Engineer: The target is pyruvoyl-dependent arginine decarboxylase: MPRIRIAWGSGVAPTEMAAYDAALADANVHNYNLIRVSSVIPADATVSPVDTAPDLGPAGNTLTVVEARGQTAGPGQASAGLAWAPRDGAPGLFYEAADETTPDDVADRVTTGITAGMDVRDWDGVEPSVRTETVTADAGEHAAAVVIAAYGDSDPVFDQ

The starting minibinder is: MEKYTVKLKIRKFSDGYNQYQLEIVFPSGRTITIETGFFPSKDRSKALELLFQIYRNLEKKLR

Predicted structure:
Amino acid sequence: MPRIRIAWGSGVAPTEMAAYDAALADANVHNYNLIRVSSVIPADATVSPVDTAPDLGPAGNTLTVVEARGQTAGPGQASAGLAWAPRDGAPGLFYEAADETTPDDVADRVTTGITAGMDVRDWDGVEPSVRTETVTADAGEHAAAVVIAAYGDSDPVFDQ
Amino acid sequence: MEKYTVKLKIRKFSDGYNQYQLEIVFPSGRTITIETGFFPSKDRSKALELLFQIYRNLEKKLR
């Protein structure tokens, strides 16, 4: 049974890299090489919002994700949003958005996007879920917000 | 097998670290992006070796 976990986090730091690293650490996905995909949910996958991921395997492994990543150099606000619509016995969909903007704006963007994606595929009767994360930064700071769908556990890079 | 393009991208950070990305773009517009963690600029060869090994593993699954 495929399992997808939705984790989210934010961070503030003196540099862009450190803020992003802190956001990933808040979601507990900071020790992986990410493979970012656009965004089909396998048939019969479970999708569980978990806030903070459990340990998904050894540091340095690859982790397949759909990632919304908002970043800002302060002063300002960054938001990330993810919408998802799984289907029983059929593939589902993710839609992600992020920007230097409000959480309501990214929620609207992902809702509009996933609705259009379902319309293109002639899906009906599917109600999407939405998660957002937002963060502010003062002058002299960087901030990052992430919402991440992690596909299963991580995989090794090198065979052992 | 569906044709795709691969783009190598480097994100440079002000603190002397880089991330390396391979962006795989399919004709449908779908993408897969492999992204390394943070490497000091002097470790470029090591970072690229890692990146291309991840790509090779992924390519096996795409077949």
């Amino acid at each position: 049974m495929p399992r997808i976990r939705i984790a989210w986090g934010s961070g503030v730091a003196p540099t862009e890299m450190a803020a992003y690293d802190a956001a990933l650490a808040d979601a507990n996905v900071h020790n992986y090489n990410l493979i970012r995909v656009s965004s089909v949910i396998p048939a019969d996958a479970t999708v569980s919002p978990v806030d903070t991921a459990p340990d998904l395997g050894p540091a340095g492994n690859t982790l397949t994700v759909v990632e919304a990543r908002g970043q800002t150099a302060g002063p300002g606000q960054a938001s990330a949003g993810l919408a998802w619509a799984p289907r029983d016995g059929a593939p589902g969909l993710f839609y992600e958005a992020a920007d230097e903007t409000t959480p309501d704006d990214v929620a609207d963007r992902v809702t509009t996007g996933i609705t259009a994606g379902m319309d293109v595929r002639d899906w009906d009767g599917v109600e999407p879920s939405v998660r957002t994360e937002t963060v502010t930064a003062d002058a002299g700071e960087h901030a990052a917000a992430v919402v991440i769908a992690a596909y299963g556990d991580s995989d090794p890079v090198f065979d052992q | 097998m569906e044709k795709y393009t691969v783009k190598l991208k480097i994100r440079k950070f002000s603190d002397g670290y880089n991330q390396y990305q391979l962006e795989i773009v399919f004709p449908s517009g779908r993408t897969i992006t492999i992204e390394t963690g943070f490497f000091p600029s002097k470790d470029r060869s090591k970072a690229l070796e890692l990146l291309f090994q991840i790509y090779r593993n992924l390519e096996k699954k795409l077949r």

Analyst: All structures and binding effects here are model predictions, and experiments might show something different.

Engineer: The first trial changes the binder with S14→P, I32→V, T33→F and E35→D. What happens?

Analyst: Predicted binding is reduced, and no reliable pose emerges. In the starting design, T33 and E35 pair their backbones with target R36 and L34, and E35 forms salt bridges with target R36 and R69. The shorter aspartate may not reach those partners, but the mutations are not tested separately.

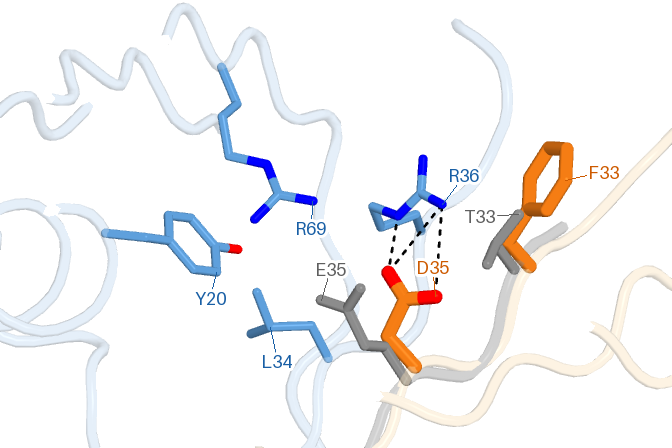
E35→D and T33→F near target Y20, L34, R36 and R69, with old side chains gray, new ones orange and target residues blue. Only one of the repeated predictions is pictured each time, with dashes for its possible hydrogen bonds; the text counts only contacts that most of the models share.

Engineer: What about R11→E and F13→I, in the first strand?

Analyst: The variant ranks lower than the incumbent, still the starting design, and its placement is uncertain. R11 forms a salt bridge with target E16 and a hydrogen bond with Q71, though it sits near the like-charged R69. F13 lies against target E16 and M17, which isoleucine may cover less well.

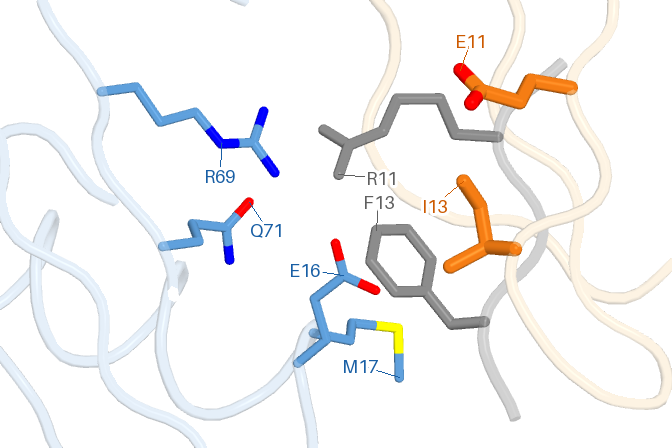
R11→E and F13→I beside target E16, M17, R69 and Q71.

Engineer: And Q21→D in the second strand, with L50→F in the helix?

Analyst: Predicted affinity decreases. Q21 only grazes target R36, while L50 rests on target V157. A rigid ring might fit there less well than leucine, but without a dependable pose that is a guess.

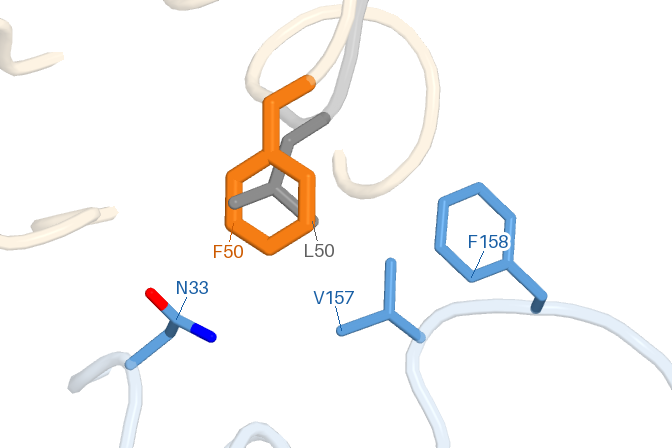
L50→F with target N33, V157 and F158.

Engineer: How do F13→V, D15→E and Q53→N fare?

Analyst: They are expected to reduce affinity sharply, and the model cannot settle on a complex. F13 and D15 both touch target M17, and the helix's Q53 meets target V157 and F158. Shrinking F13 to valine could remove useful nonpolar cover.

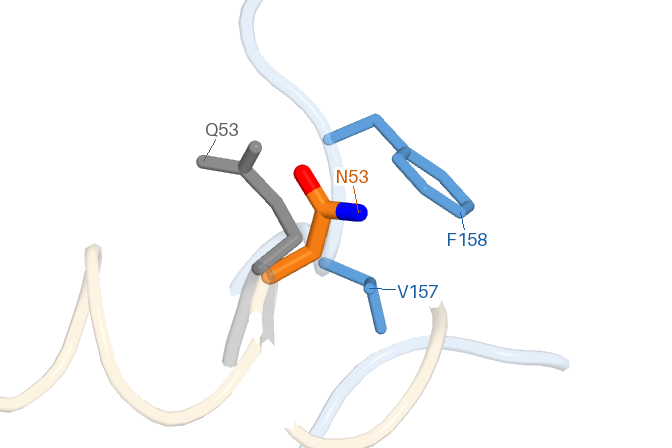
Q53→N beside target V157 and F158.

Engineer: Suppose we combine D15→Q and L50→A.

Analyst: That is expected to be a much weaker binder, with no trustworthy pose. Alanine probably falls short of target V157, which leucine reaches, although the change in the loop beside target M17 may also matter.

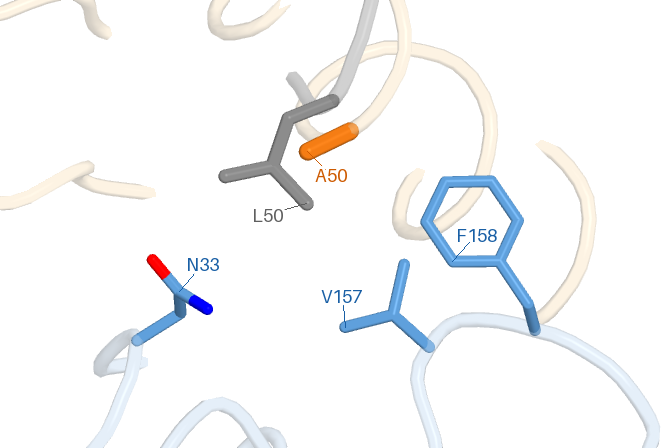
L50→A near target N33, V157 and F158.

Engineer: What do Y17→Q and I32→M do?

Analyst: Predicted binding is reduced. In the incumbent, Y17 leans on target M17, and I32, in the third strand, on target V37. Both replacements are more flexible and may hold these nonpolar contacts less firmly, though their positions remain unresolved.

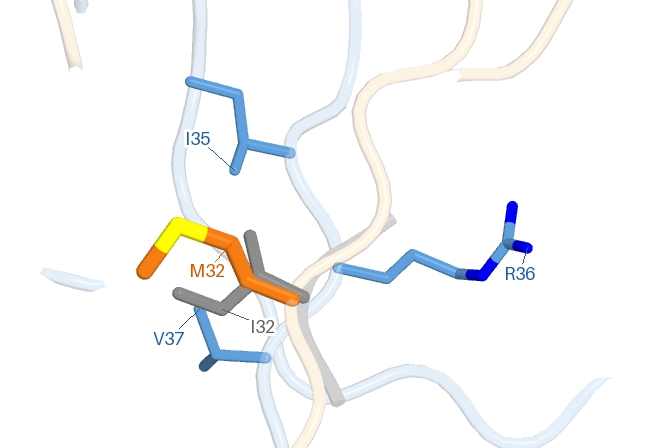
I32→M alongside target I35, R36 and V37.

Engineer: Next come E2→R, R11→F and T33→P.

Analyst: This variant ranks far lower and has no convincing docked arrangement. E2 has no lasting target contact, but phenylalanine cannot make R11's salt bridge. Proline also lacks a backbone NH, so it could disrupt T33's strand pairing with target R36.

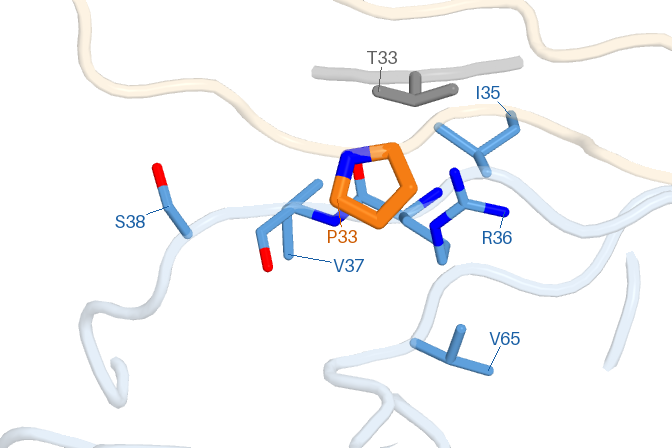
T33→P, overlaid on the earlier design's pose, with target I35, R36, V37, S38 and V65.

Engineer: What follows from I32→W, F38→I and I54→L?

Analyst: Predicted affinity decreases steeply, and the pose is unclear. All are nonpolar contact sites: I32 meets target V37, the loop's F38 covers target M17, Y20 and D21, and the helix's I54 nestles among target N33, I35, T62 and V157. Staying hydrophobic is apparently not enough.

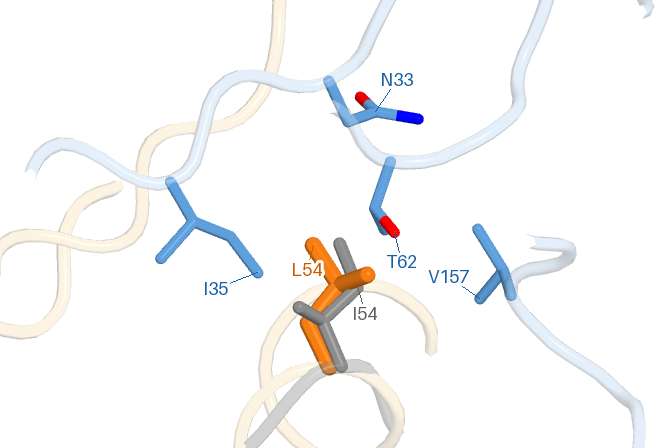
I54→L among target N33, I35, T62 and V157.

Engineer: And D15→L together with I54→Y?

Analyst: Predicted binding is greatly reduced, with no credible placement. Tyrosine may be too bulky for the site I54 fills, but D15, beside target M17, loses its charge at the same time.

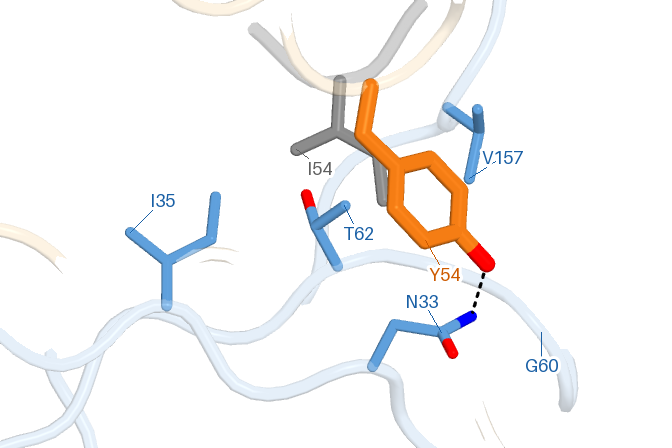
I54→Y with target N33, I35, G60, T62 and V157.

Engineer: How about R11→Q, E35→Q, L50→W and I54→K?

Analyst: The result is expected to be a far weaker binder, whose orientation is uncertain. The glutamines cannot form the salt bridges of R11 and E35, tryptophan adds bulk by target V157, and lysine brings charge into I54's largely nonpolar site. No single mutation can be blamed.

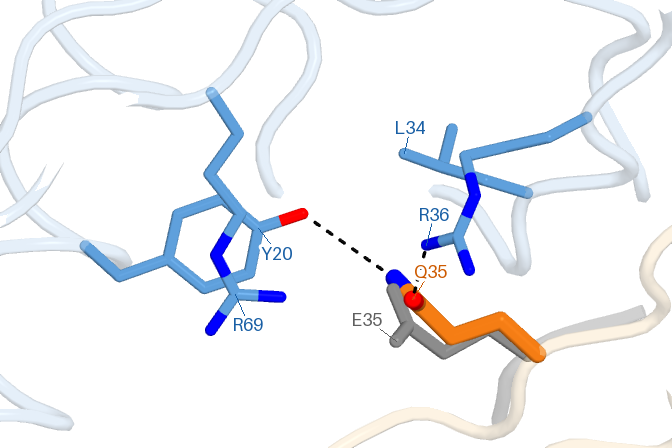
E35→Q near target Y20, L34, R36 and R69.

Engineer: What happens with R11→K, Y20→L and I54→L?

Analyst: It ranks far below the incumbent, again without a settled pose. Lysine keeps R11's charge, and binder Y20 has no steady target contact, so the contacts explain little. I54→L recurs in a large loss, hinting that isoleucine's branching matters.

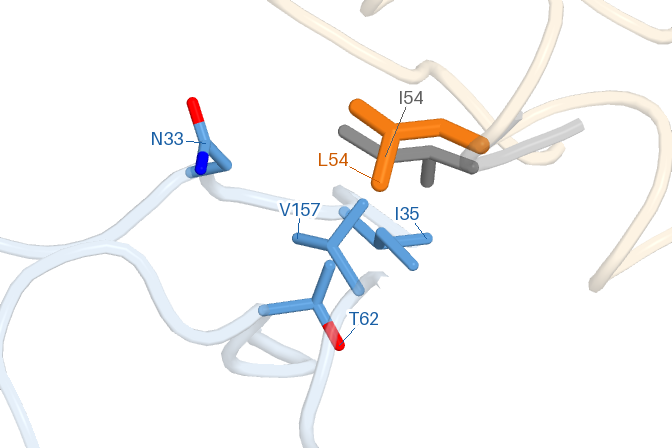
I54→L beside target N33, I35, T62 and V157.

Engineer: And T31→F with I32→Y, in the third strand?

Analyst: Predicted binding is improved, and this becomes the incumbent. F31 keeps threonine's backbone hydrogen bonds to target S38 and adds side-chain contact with V37 and S38. Y32 reaches target I35 as well as V37. The rings probably help by covering the target's nonpolar strand while preserving the pairing.

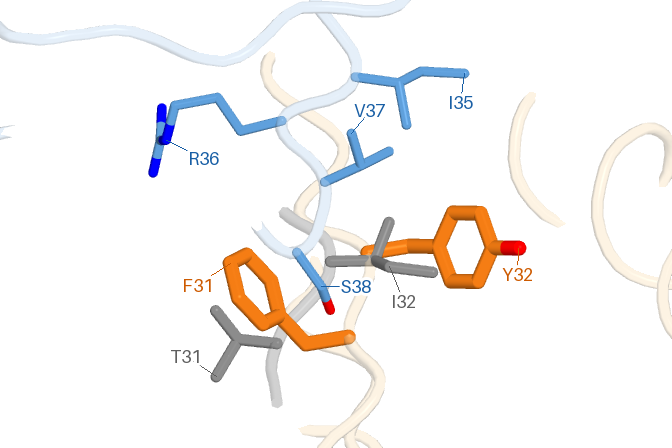
T31→F and I32→Y along target I35, R36, V37 and S38.

Engineer: On that background, what do Q21→H, E35→Q, T36→V and F38→P give?

Analyst: Predicted affinity increases, so all are carried forward. Q35 trades glutamate's salt bridges for hydrogen bonds to target Y20 and R36, keeps the backbone pairing with L34, and no longer puts a negative charge near target E67. That may be a favorable exchange. V36 sits against target N33, which threonine only brushed.

H21, like glutamine, just skims target R36. P38 keeps target M17 but loses Y20, and binder Q19 replaces Y17 against M17. The gain belongs to the whole set.

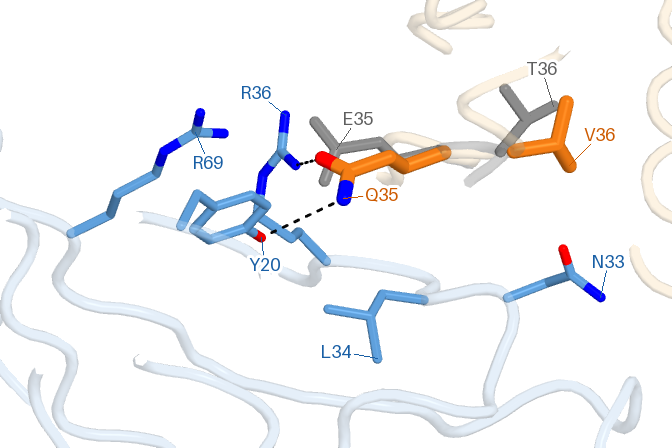
E35→Q and T36→V with target Y20, N33, L34, R36 and R69.

Engineer: What about F13→Y, Y32→W and Q53→R?

Analyst: They are expected to reduce affinity substantially. Y13 keeps target E16 and M17 and adds a hydrogen bond to R69, while R53 still meets target V157 and F158. W32 holds target V37 but loses I35. That loss may contribute, though the contacts do not fully explain so large a drop.

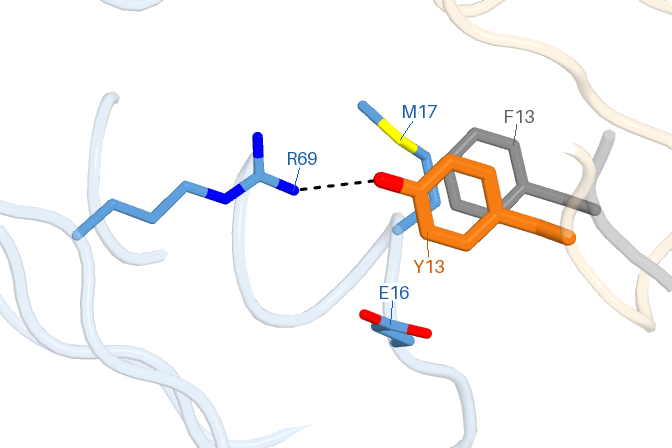
F13→Y beside target E16, M17 and R69.

Engineer: How do R11→E, Q19→L and Q53→A compare with the incumbent?

Analyst: This variant ranks higher and takes over. E11 gives up the salt bridge to target E16 but forms one with R69, replacing a likely repulsion with an attraction. L19 extends glutamine's contact with target M17 to Y20, a surface suited to leucine. A53 retains only faint contact with target V157 and F158.

Elsewhere, binder H21 gains a hydrogen bond to target R36, Q35 settles against target L34, and K61 loses its salt bridge to target D155. R11→E also appeared in a lower-ranked variant, so its value may depend on the accompanying residues.

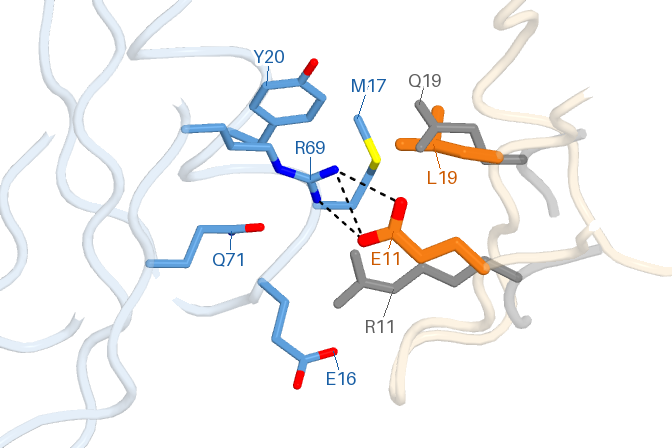
Q19→L and R11→E near target E16, M17, Y20, R69 and Q71.

Engineer: Now D15→L, I54→Q and K60→N?

Analyst: Predicted binding is sharply reduced, and the pose becomes unreliable. In this incumbent, D15 hydrogen-bonds to target T15 and K60 forms a salt bridge with target D159. The replacements cannot reproduce those side-chain interactions, and polar glutamine probably suits I54's site poorly.

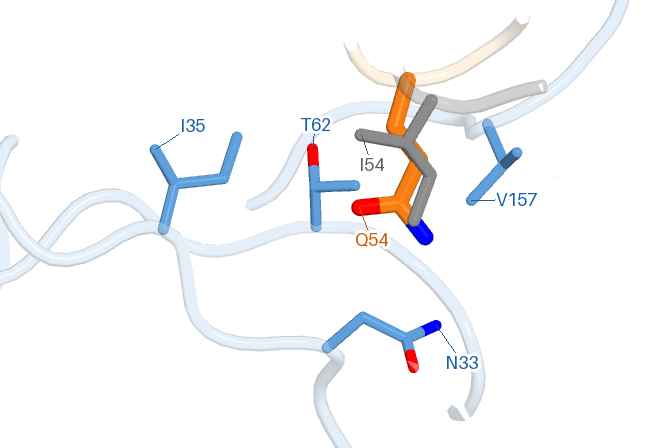
I54→Q among target N33, I35, T62 and V157.

Engineer: What is the effect of T33→N and I34→R?

Analyst: Predicted affinity decreases markedly, with no well-defined complex. T33 pairs with target R36 and lies against it, while I34 only brushes target L34 and I35. Both are beta-branched residues that favor strands, so replacing them might loosen the binder's pairing edge.

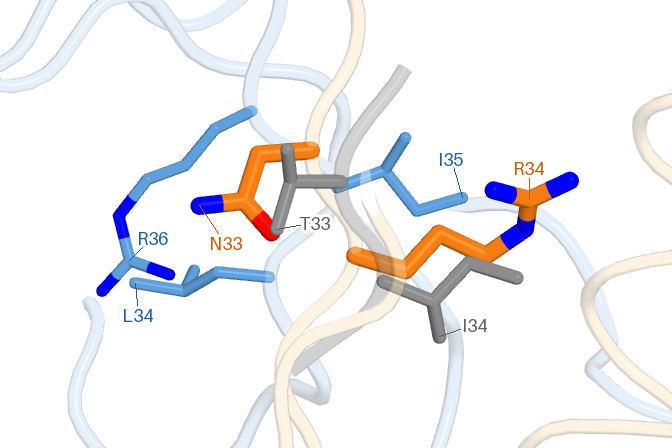
T33→N and I34→R opposite target L34, I35 and R36.

Engineer: And R30→H, F31→P and L58→M?

Analyst: This is expected to be a much weaker binder. H30 gains a hydrogen bond to target S38, M58 makes fuller contact with target I35, and binder Y17 returns to target M17. However, P31 loses the backbone hydrogen bonds to S38 and the contact with V37, and Y32 loses I35. Proline's disruption of the strand pairing probably outweighs the gains.

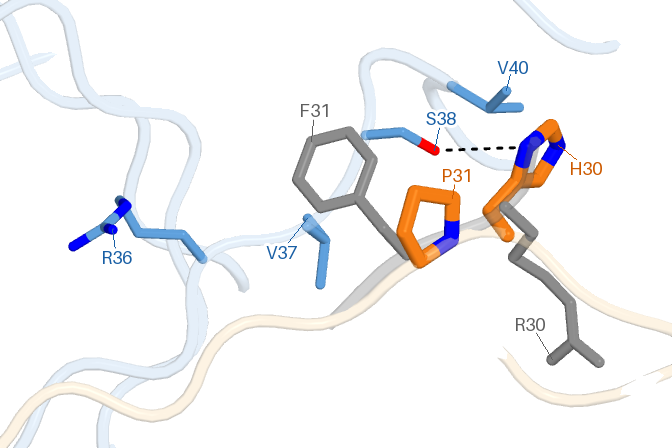
F31→P and R30→H with target R36, V37, S38 and V40.

Engineer: Which design is best overall?

Analyst: The one carrying R11→E, Q19→L, Q21→H, T31→F, I32→Y, E35→Q, T36→V, F38→P and Q53→A. It ranks far above the start, and its interface is predicted with confidence.

Its sequence is: MEKYTVKLKIEKFSDGYNLYHLEIVFPSGRFYTIQVGPFPSKDRSKALELLFAIYRNLEKKLR

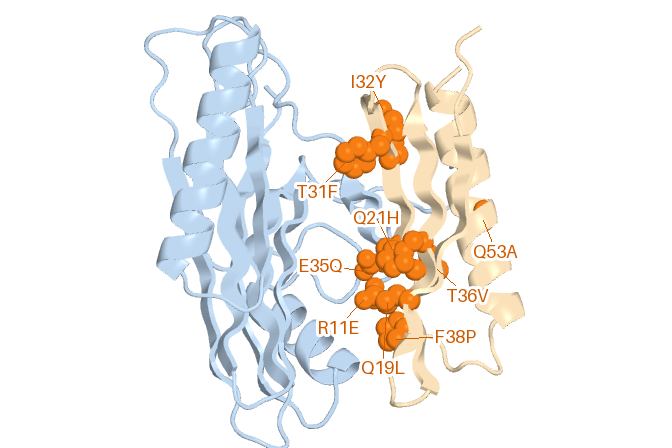
The whole final complex, with the target pale blue, the binder pale orange and side chains that differ from the start as orange spheres.

Engineer: So what does this target want from a binder?

Analyst: The predictions favor an intact edge strand, with binder positions 31, 33 and 35 pairing with target S38, R36 and L34. Along it, they favor phenylalanine at 31 and tyrosine at 32 over target V37 and I35, threonine at 33, glutamine at 35 for target Y20 and R36, and valine at 36 against target N33.

Around target M17, they favor nonpolar cover from F13, L19 and P38. Binder E11, D15, H21 and K60 supply polar partners for target R69, T15, R36 and D159, respectively. On the helix, L50 and I54 provide compact hydrophobic contacts with target V157, while N57 hydrogen-bonds to its backbone.

They disfavor proline at 31 or 33, tryptophan at 32, and the replacements tried at 13, 15, 50 and 54. Because mutations always come in groups, these preferences apply most securely in combination.